# Exploring substitutions in a nanobody against a DUF4440 protein

The target is a DUF4440 domain-containing protein from Actinomycetota: MDATAGIHEGNEKFKRAVREADSATPPSLYTRDGKILPPNADAVSGSDSIADFWESFFELGITEARPVTQEVIPMGEYALEVGEFSVFSKDDLVDRGKIMVLWKKEDGVWKMHRDTWNSSVPLPEP

The starting binder is a 123-residue nanobody: QVQLQESGGGLVQPGGSLRLSCAASGDTYFLSIVGWYRQAPGHQRELVAVKRVFYGEYYTESVKGRFTISRDNARKMVYLQMNSLKPEDTAVYYCNAIRLSEDDGEIEEYDYWGQGTQVTVSS

Computed backbone of the complex, before any changes:
């Protein structure tokens, strides 16, 4: 499976996990040594910690995530995805921003190796 | 329309603690950014703390390490835990929340403000 198709499949699995508030599946979408690199927080690694991260995400009331891939740069067993995201609580927009995700082909399956994003919504002025 | 109502203010001795609460009611919008501002007599309103959904908190320098903002989205509540209070913290504290929406590809922001709660730290 080429990188673009593999990234699409992975993103569809992630979108379903968010819709279902499923914190058990997301660790399998990452490589064995994959990391979540959230803004303003320490990196998250390890299956249990990744599950806990996404569980806390769902507990915030988020019910939908919409990653939109804009660019895929294949680099052999790696691929860099650049794109945008929107996240919702029911019909309410919660945040919108940019993603840059390093994917890695692991055991024939494209998985997230380094998962990072940041908001495009400015902070309130002091 | 969203209404914000603060509570938990009062008179406290220096070094003491207070916990402010802010209840959101009315329309069921998700509030993407929540914050606390304060205004002392003769001063402009200033930002105290702000919290996004996914990101850490921001605090004005004078309250770092002493104040903690938090939220409970299920209960529609925002909190400000204020520890080690100083006379300089005396002010009316306002809850603020921002809702996001999208109109024709553009992000729109809607601000909501509470009426304020008085915090007085005796000198």
């Amino acid at each position: 499976m080429d990188a673009t198709a593999g990234i699409h499949e992975g993103n569809e699995k992630f979108k379903r996990a968010v819709r279902e508030a499923d914190s058990a599946t997301p660790p399998s979408l990452y490589t064995r040594d994959g990391k979540i690199l959230p803004p303003n927080a320490d990196a998250v690694s390890g299956s249990d910690s990744i599950a806990d991260f996404w569980e806390s995400f769902f507990e915030l009331g988020i019910t939908e995530a919409r990653p939109v891939t804009q660019e895929v740069i294949p680099m052999g067993e790696y691929a860099l995805e650049v794109g945008e995201f929107s996240v919702f609580s029911k019909d309410d927009l919660v945040d919108r921003g940019k993603i840059m995700v390093l994917w890695k082909k692991e055991d024939g399956v494209w998985k997230m190796h380094r998962d990072t994003w940041n908001s495009s919504v400015p902070l309130p002025e002091p | 329309q969203v209404q914000l109502q603060e509570s938990g203010g009062g008179l406290v001795q220096p070094g003491g603690s207070l916990r402010l609460s802010c209840a959101a009611s009315g329309d069921t919008y998700f509030l993407s950014i929540v914050g606390w501002y304060r205004q002392a007599p003769g001063h402009q309103r200033e930002l105290v703390a702000v919290k996004r959904v996914f990101y850490g908190e921001y605090y004005t320098e004078s309250v770092k390490g002493r104040f903690t903002i938090s939220r409970d989205n299920a209960r529609k509540m925002v909190y400000l835990q204020m520890n080690s209070l100083k006379p300089e913290d005396t002010a009316v504290y306002y809850c603020n929340a921002i809702r996001l929406s999208e109109d024709d590809g553009e992000i729109e922001e809607y601000d909501y403000w509470g009426q304020g709660t008085q915090v007085t730290v005796s000198s």

The site spans a target helix bearing F57 and L60, strands that include D92 through R96 and S119, and loops around P39 and V121 through P126. Numbering is sequential along each chain and follows no antibody scheme. All structures and effects on binding come from computation, not experiment. Each variant is built from and compared with the incumbent, the best design so far.

## 1. Y55R and L100Y

In CDR2, Y55 packs against target P39 and S119 and hydrogen-bonds to D95. In CDR3, L100 touches target L93 and V121. Once Y55R and L100Y are made, the predicted interaction is essentially preserved. R55 shifts to target N40 and A41, while Y100 keeps the leucine's partners and adds a backbone hydrogen bond to target L93. Gains and losses may cancel, and the starting design stays.

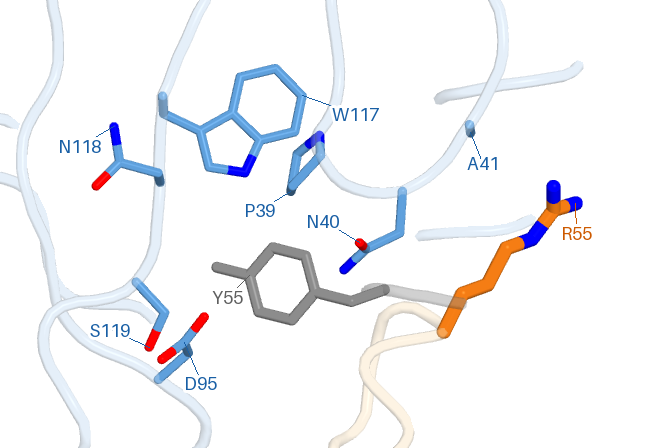
Y55R near target P39, N40, A41 and D95, with the old side chain gray, the new one orange and target residues blue. Throughout, dashed lines are the polar contacts of just the one model drawn; the text follows the consensus of the predictions, so the two can differ.

## 2. F54L

F54 in CDR2 rests on a hydrophobic patch of target F57, L60, I62, V87 and V94. In this model, F54L appears to leave binding no better or worse. Leucine still reaches target F57, I62 and V94 and adds D95, suggesting that an aromatic ring is dispensable. The substitution is not kept.

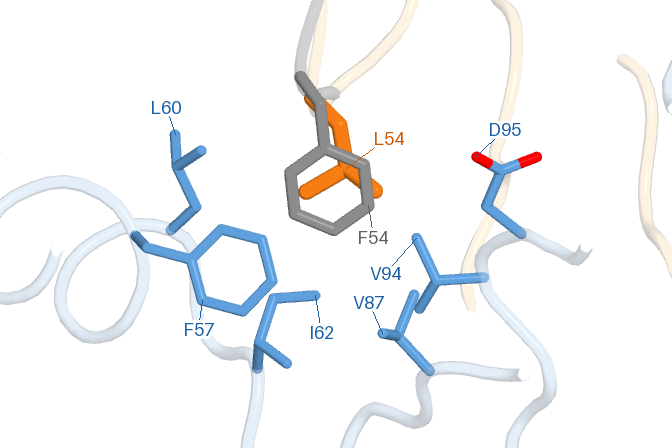
F54L beside target F57, L60, I62 and V94.

## 3. V53A and E102L

V53 in CDR2 contacts target L60 and V94, and E102 in CDR3 forms a salt bridge with target R96. The V53A and E102L pair is predicted to help binding and becomes the incumbent. Alanine only grazes the valine's partners, while L102 trades the salt bridge for contact with target F88 and L93. Burying this nonpolar surface may explain the gain, though neither substitution is tested alone.

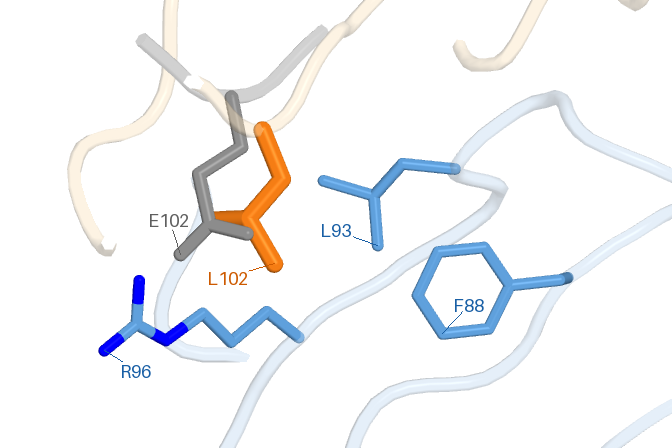
E102L with target F88, L93 and R96.

## 4. I33P and R52S

I33 in CDR1 lies against target L123 and P124. R52 in CDR2 hydrogen-bonds to target S119 and the V121 backbone, and touches L123. Together, I33P and R52S are expected to weaken binding greatly. Proline makes only faint contact, and serine finds no stable partner. Both losses probably loosen the hold on the target's terminal loop, and the pair is discarded.

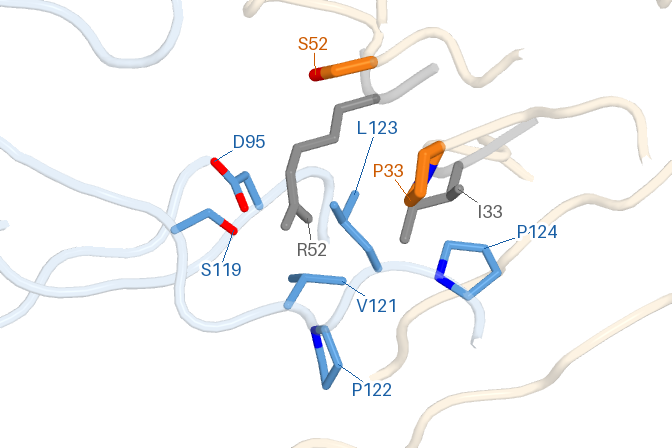
R52S and I33P near target S119, V121, L123 and P124.

## 5. R52I

This variant replaces only the arginine that bonds to target S119 and V121. With R52I, the modelled association seems to deteriorate. Isoleucine still packs against target L123, but its side chain cannot donate hydrogen bonds. Arginine's long reach and polar tip therefore appear to matter, and R52 stays.

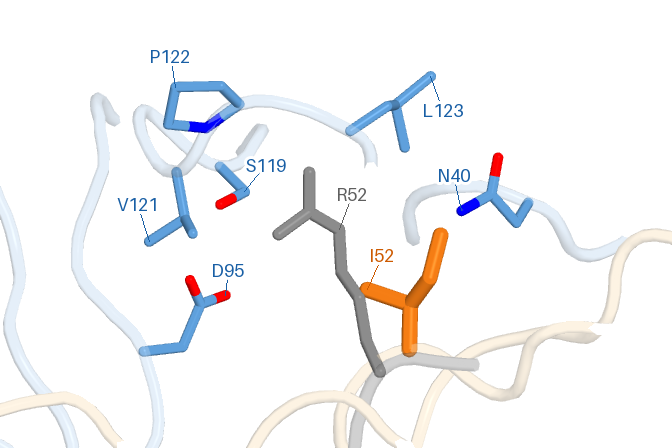
R52I beside target S119, V121 and L123.

## 6. F30Y and R52E

F30 in CDR1 contacts target S89, D92 and V94, while binder R52 bonds to target S119 and V121. Once F30Y and R52E are made, the predicted interaction is severely undermined. Tyrosine reproduces the phenylalanine's contacts, including a backbone hydrogen bond to target D92. Glutamate loses both of arginine's bonds and is ill suited to face a backbone carbonyl, making it the likelier cause. Neither is kept.

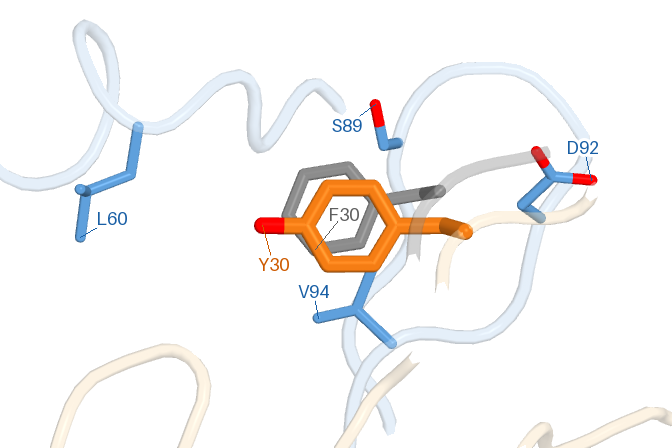
F30Y among target S89, D92 and V94.

## 7. F54Y

In the incumbent, F54 touches target F57, L60 and V87. In this model, F54Y appears to leave binding about the same. Tyrosine gains a hydrogen bond to target D95, which may only repay the cost of taking its hydroxyl out of water. The incumbent stands.

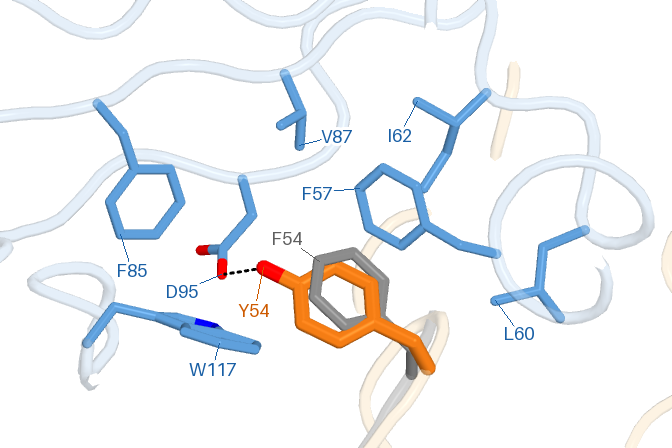
F54Y near target F57, L60, I62 and D95.

## 8. S32N

S32 in CDR1 sits against target V94 and hydrogen-bonds to its backbone. The S32N substitution is predicted to hurt binding badly and is dropped. The binder cannot be placed reliably, so there are no new contacts to interpret. One possibility is that asparagine is too large to fit so close to the target strand.

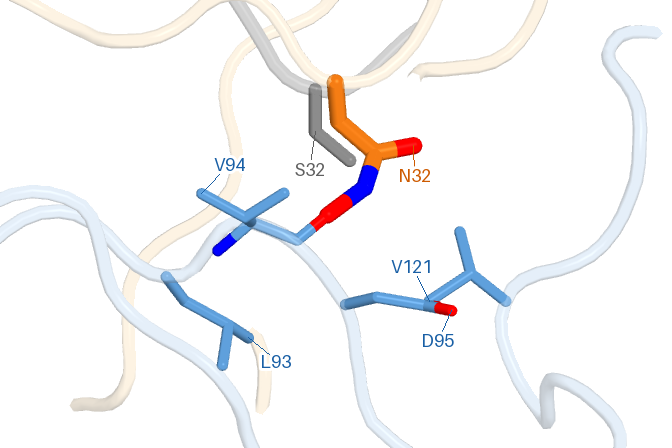
S32N beside target L93, V94 and D95.

## 9. S32K and I98A

Binder S32 contacts target V94, whereas I98 in CDR3 only brushes target P124. S32K with I98A is expected to weaken binding sharply, and again no dependable binding geometry emerges. Crowding by lysine would fit the asparagine result, although removing isoleucine could also disturb CDR3. Both are set aside.

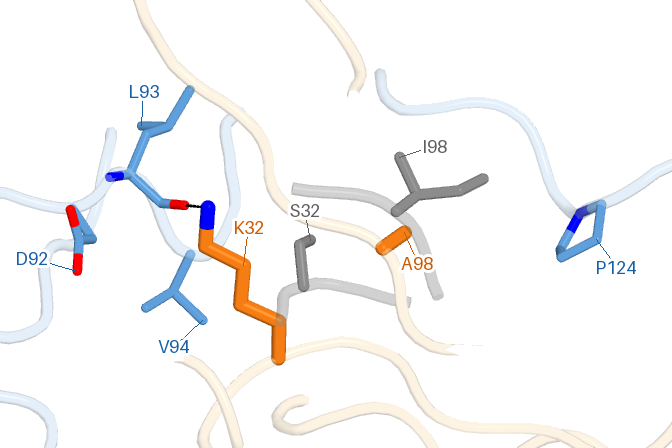
S32K and I98A with target D92, L93, V94 and P124.

## 10. A53M and Y55V

Binder A53 lightly touches target L60 and V94, and binder Y55 now rests on target P39, A41 and F53. With A53M and Y55V, the computed association seems to deteriorate. Methionine packs against target L60, I62 and V94, but valine scarcely reaches P39 and A41. Losing the broad tyrosine ring may outweigh the added packing, and the incumbent remains.

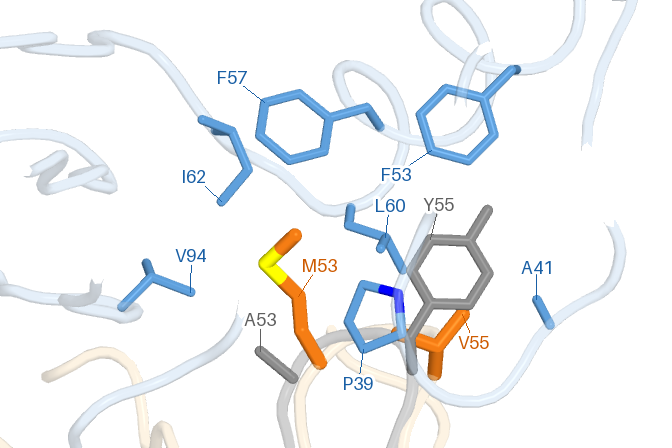
Y55V and A53M near target P39, A41, L60 and V94.

## 11. R52V and I98M

Binder R52 bonds to target S119 and V121, while binder I98 has marginal contact with target P124. Once R52V and I98M are made, the predicted interaction is greatly undermined. Valine merely skims target L123, as methionine does target V121. The missing arginine bonds probably contribute, but the methionine's share is unknown. The pair is rejected.

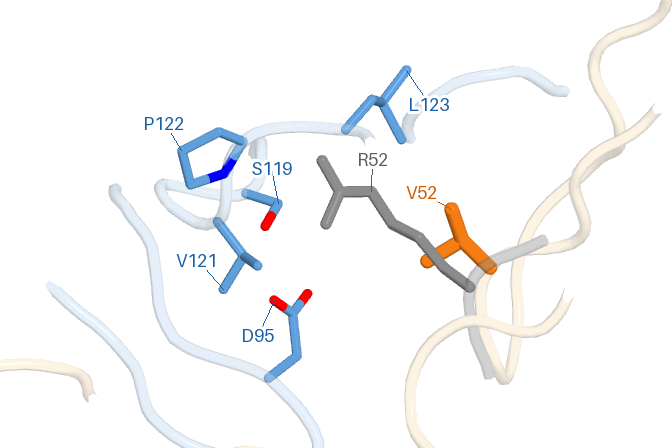
R52V near target S119, V121 and L123.

## 12. R52G and I107D

Binder R52 engages target S119, V121 and L123, and I107 in CDR3 leans on target R96. In this model, R52G with I107D appears to leave the nanobody worse at binding. Glycine forfeits both hydrogen bonds, while aspartate gains a salt bridge to target R96. That bridge may soften the loss, but neither substitution is carried forward.

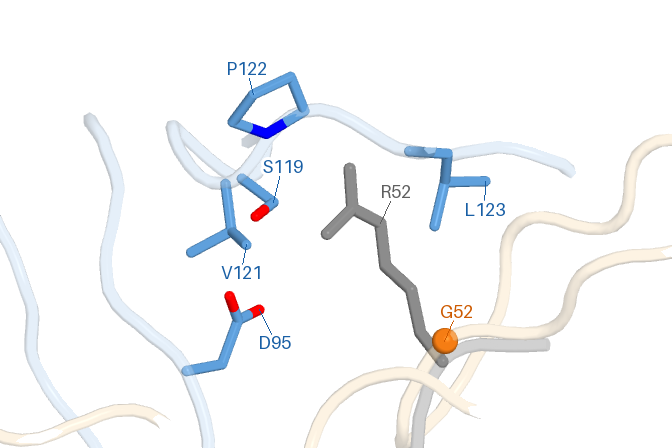
R52G with target S119, V121 and L123.

## 13. Y29H

Y29 in CDR1 makes only glancing contact with target D92. The Y29H substitution is predicted to help binding and joins the incumbent. Histidine packs against and hydrogen-bonds to target D92, which also gains a salt bridge from binder R99. Binder L100 adds a backbone bond to target L93, while binder N73 loses its bond to target L60. The smaller ring plausibly positions a donor better for the aspartate.

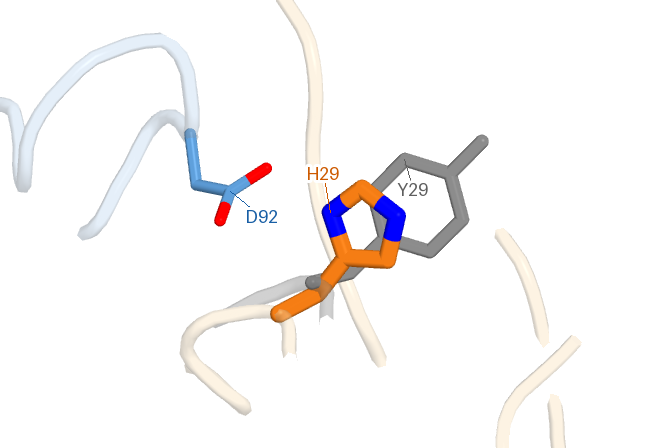
Y29H beside target D92.

## 14. S32A and Y58D

Binder S32 bonds to the backbone of target V94, and Y58 in CDR2 lies on target P126. S32A with Y58D is expected to improve binding, and both are kept. Alanine retains packing on target V94 without the hydrogen bond, and aspartate hardly reaches target P126. These contacts do not explain the gain, but they suggest that small size matters more than a hydroxyl at position 32.

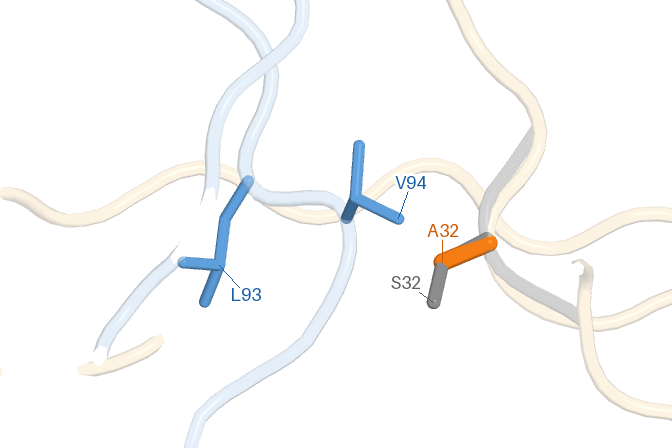
S32A next to target L93 and V94.

## 15. L100A and L102F

In CDR3, L100 contacts target L93 and V121, and L102 contacts target F88. With L100A and L102F, the modelled association seems to deteriorate sharply. Alanine keeps its packing and backbone bond with target L93 but loses V121. Phenylalanine still meets target F88, while binder G105 loses its backbone bond to target R96. A cavity or a displaced loop could be responsible, and both leucines stay.

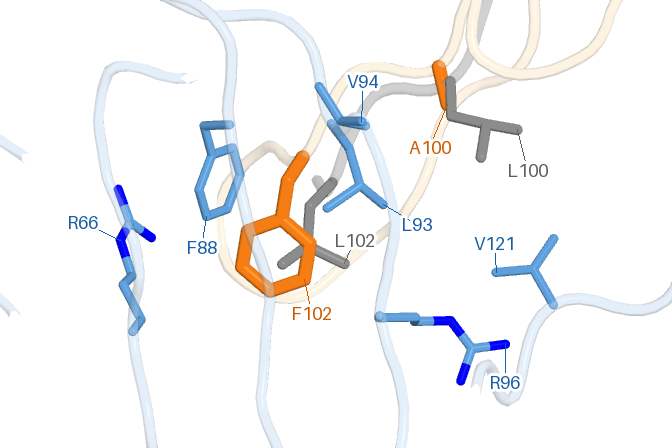
L100A and L102F among target F88, L93, R96 and V121.

## 16. T28D and F54R

T28 in CDR1 has no consistent target partner, while binder F54 packs against target F57 and L60. Once T28D and F54R are made, the predicted interaction is strengthened, giving a new incumbent. Arginine keeps contact with target L60 and hydrogen-bonds to S56, and aspartate grazes target K90 and D92. The new bond, attraction to the lysine, or both may contribute.

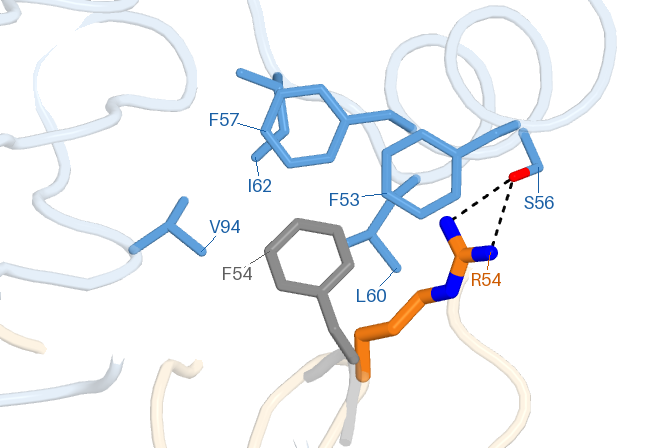
F54R near target S56, F57 and L60.

## What the target wants

The best design overall is variant 16, carrying T28D, Y29H, S32A, V53A, F54R, Y58D and E102L. Its interface is confidently modelled, and it is predicted to bind far better than the start.

Its sequence is: QVQLQESGGGLVQPGGSLRLSCAASGDDHFLAIVGWYRQAPGHQRELVAVKRARYGEDYTESVKGRFTISRDNARKMVYLQMNSLKPEDTAVYYCNAIRLSLDDGEIEEYDYWGQGTQVTVSS

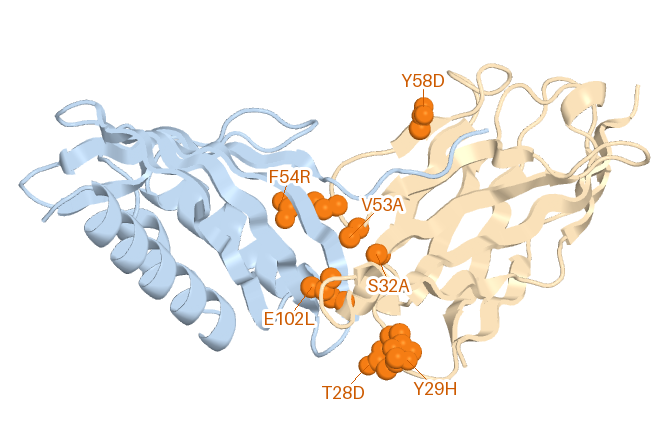
The final complex, with the target pale blue, the binder pale orange and side chains that differ from the start as orange spheres.

The predictions favor arginine at binder position 52, bonding to target S119 and the V121 backbone. Every variant that replaces it fares worse. They also favor surrounding target D92 with binder H29, F30 and R99, and keeping position 32 small against target V94.

Nonpolar packing supplies much of the remaining interface. Binder I33, L47 and V50 cover the target's terminal loop, binder Y55 covers the region around target P39, and binder L100 and L102 meet target L93, V121 and F88. Position 54 is more permissive, accepting aromatic, leucine or arginine side chains.

The predictions argue against replacing R52 or enlarging position 32. Shrinking Y55 or L100 also looks risky, although that evidence comes only from paired substitutions.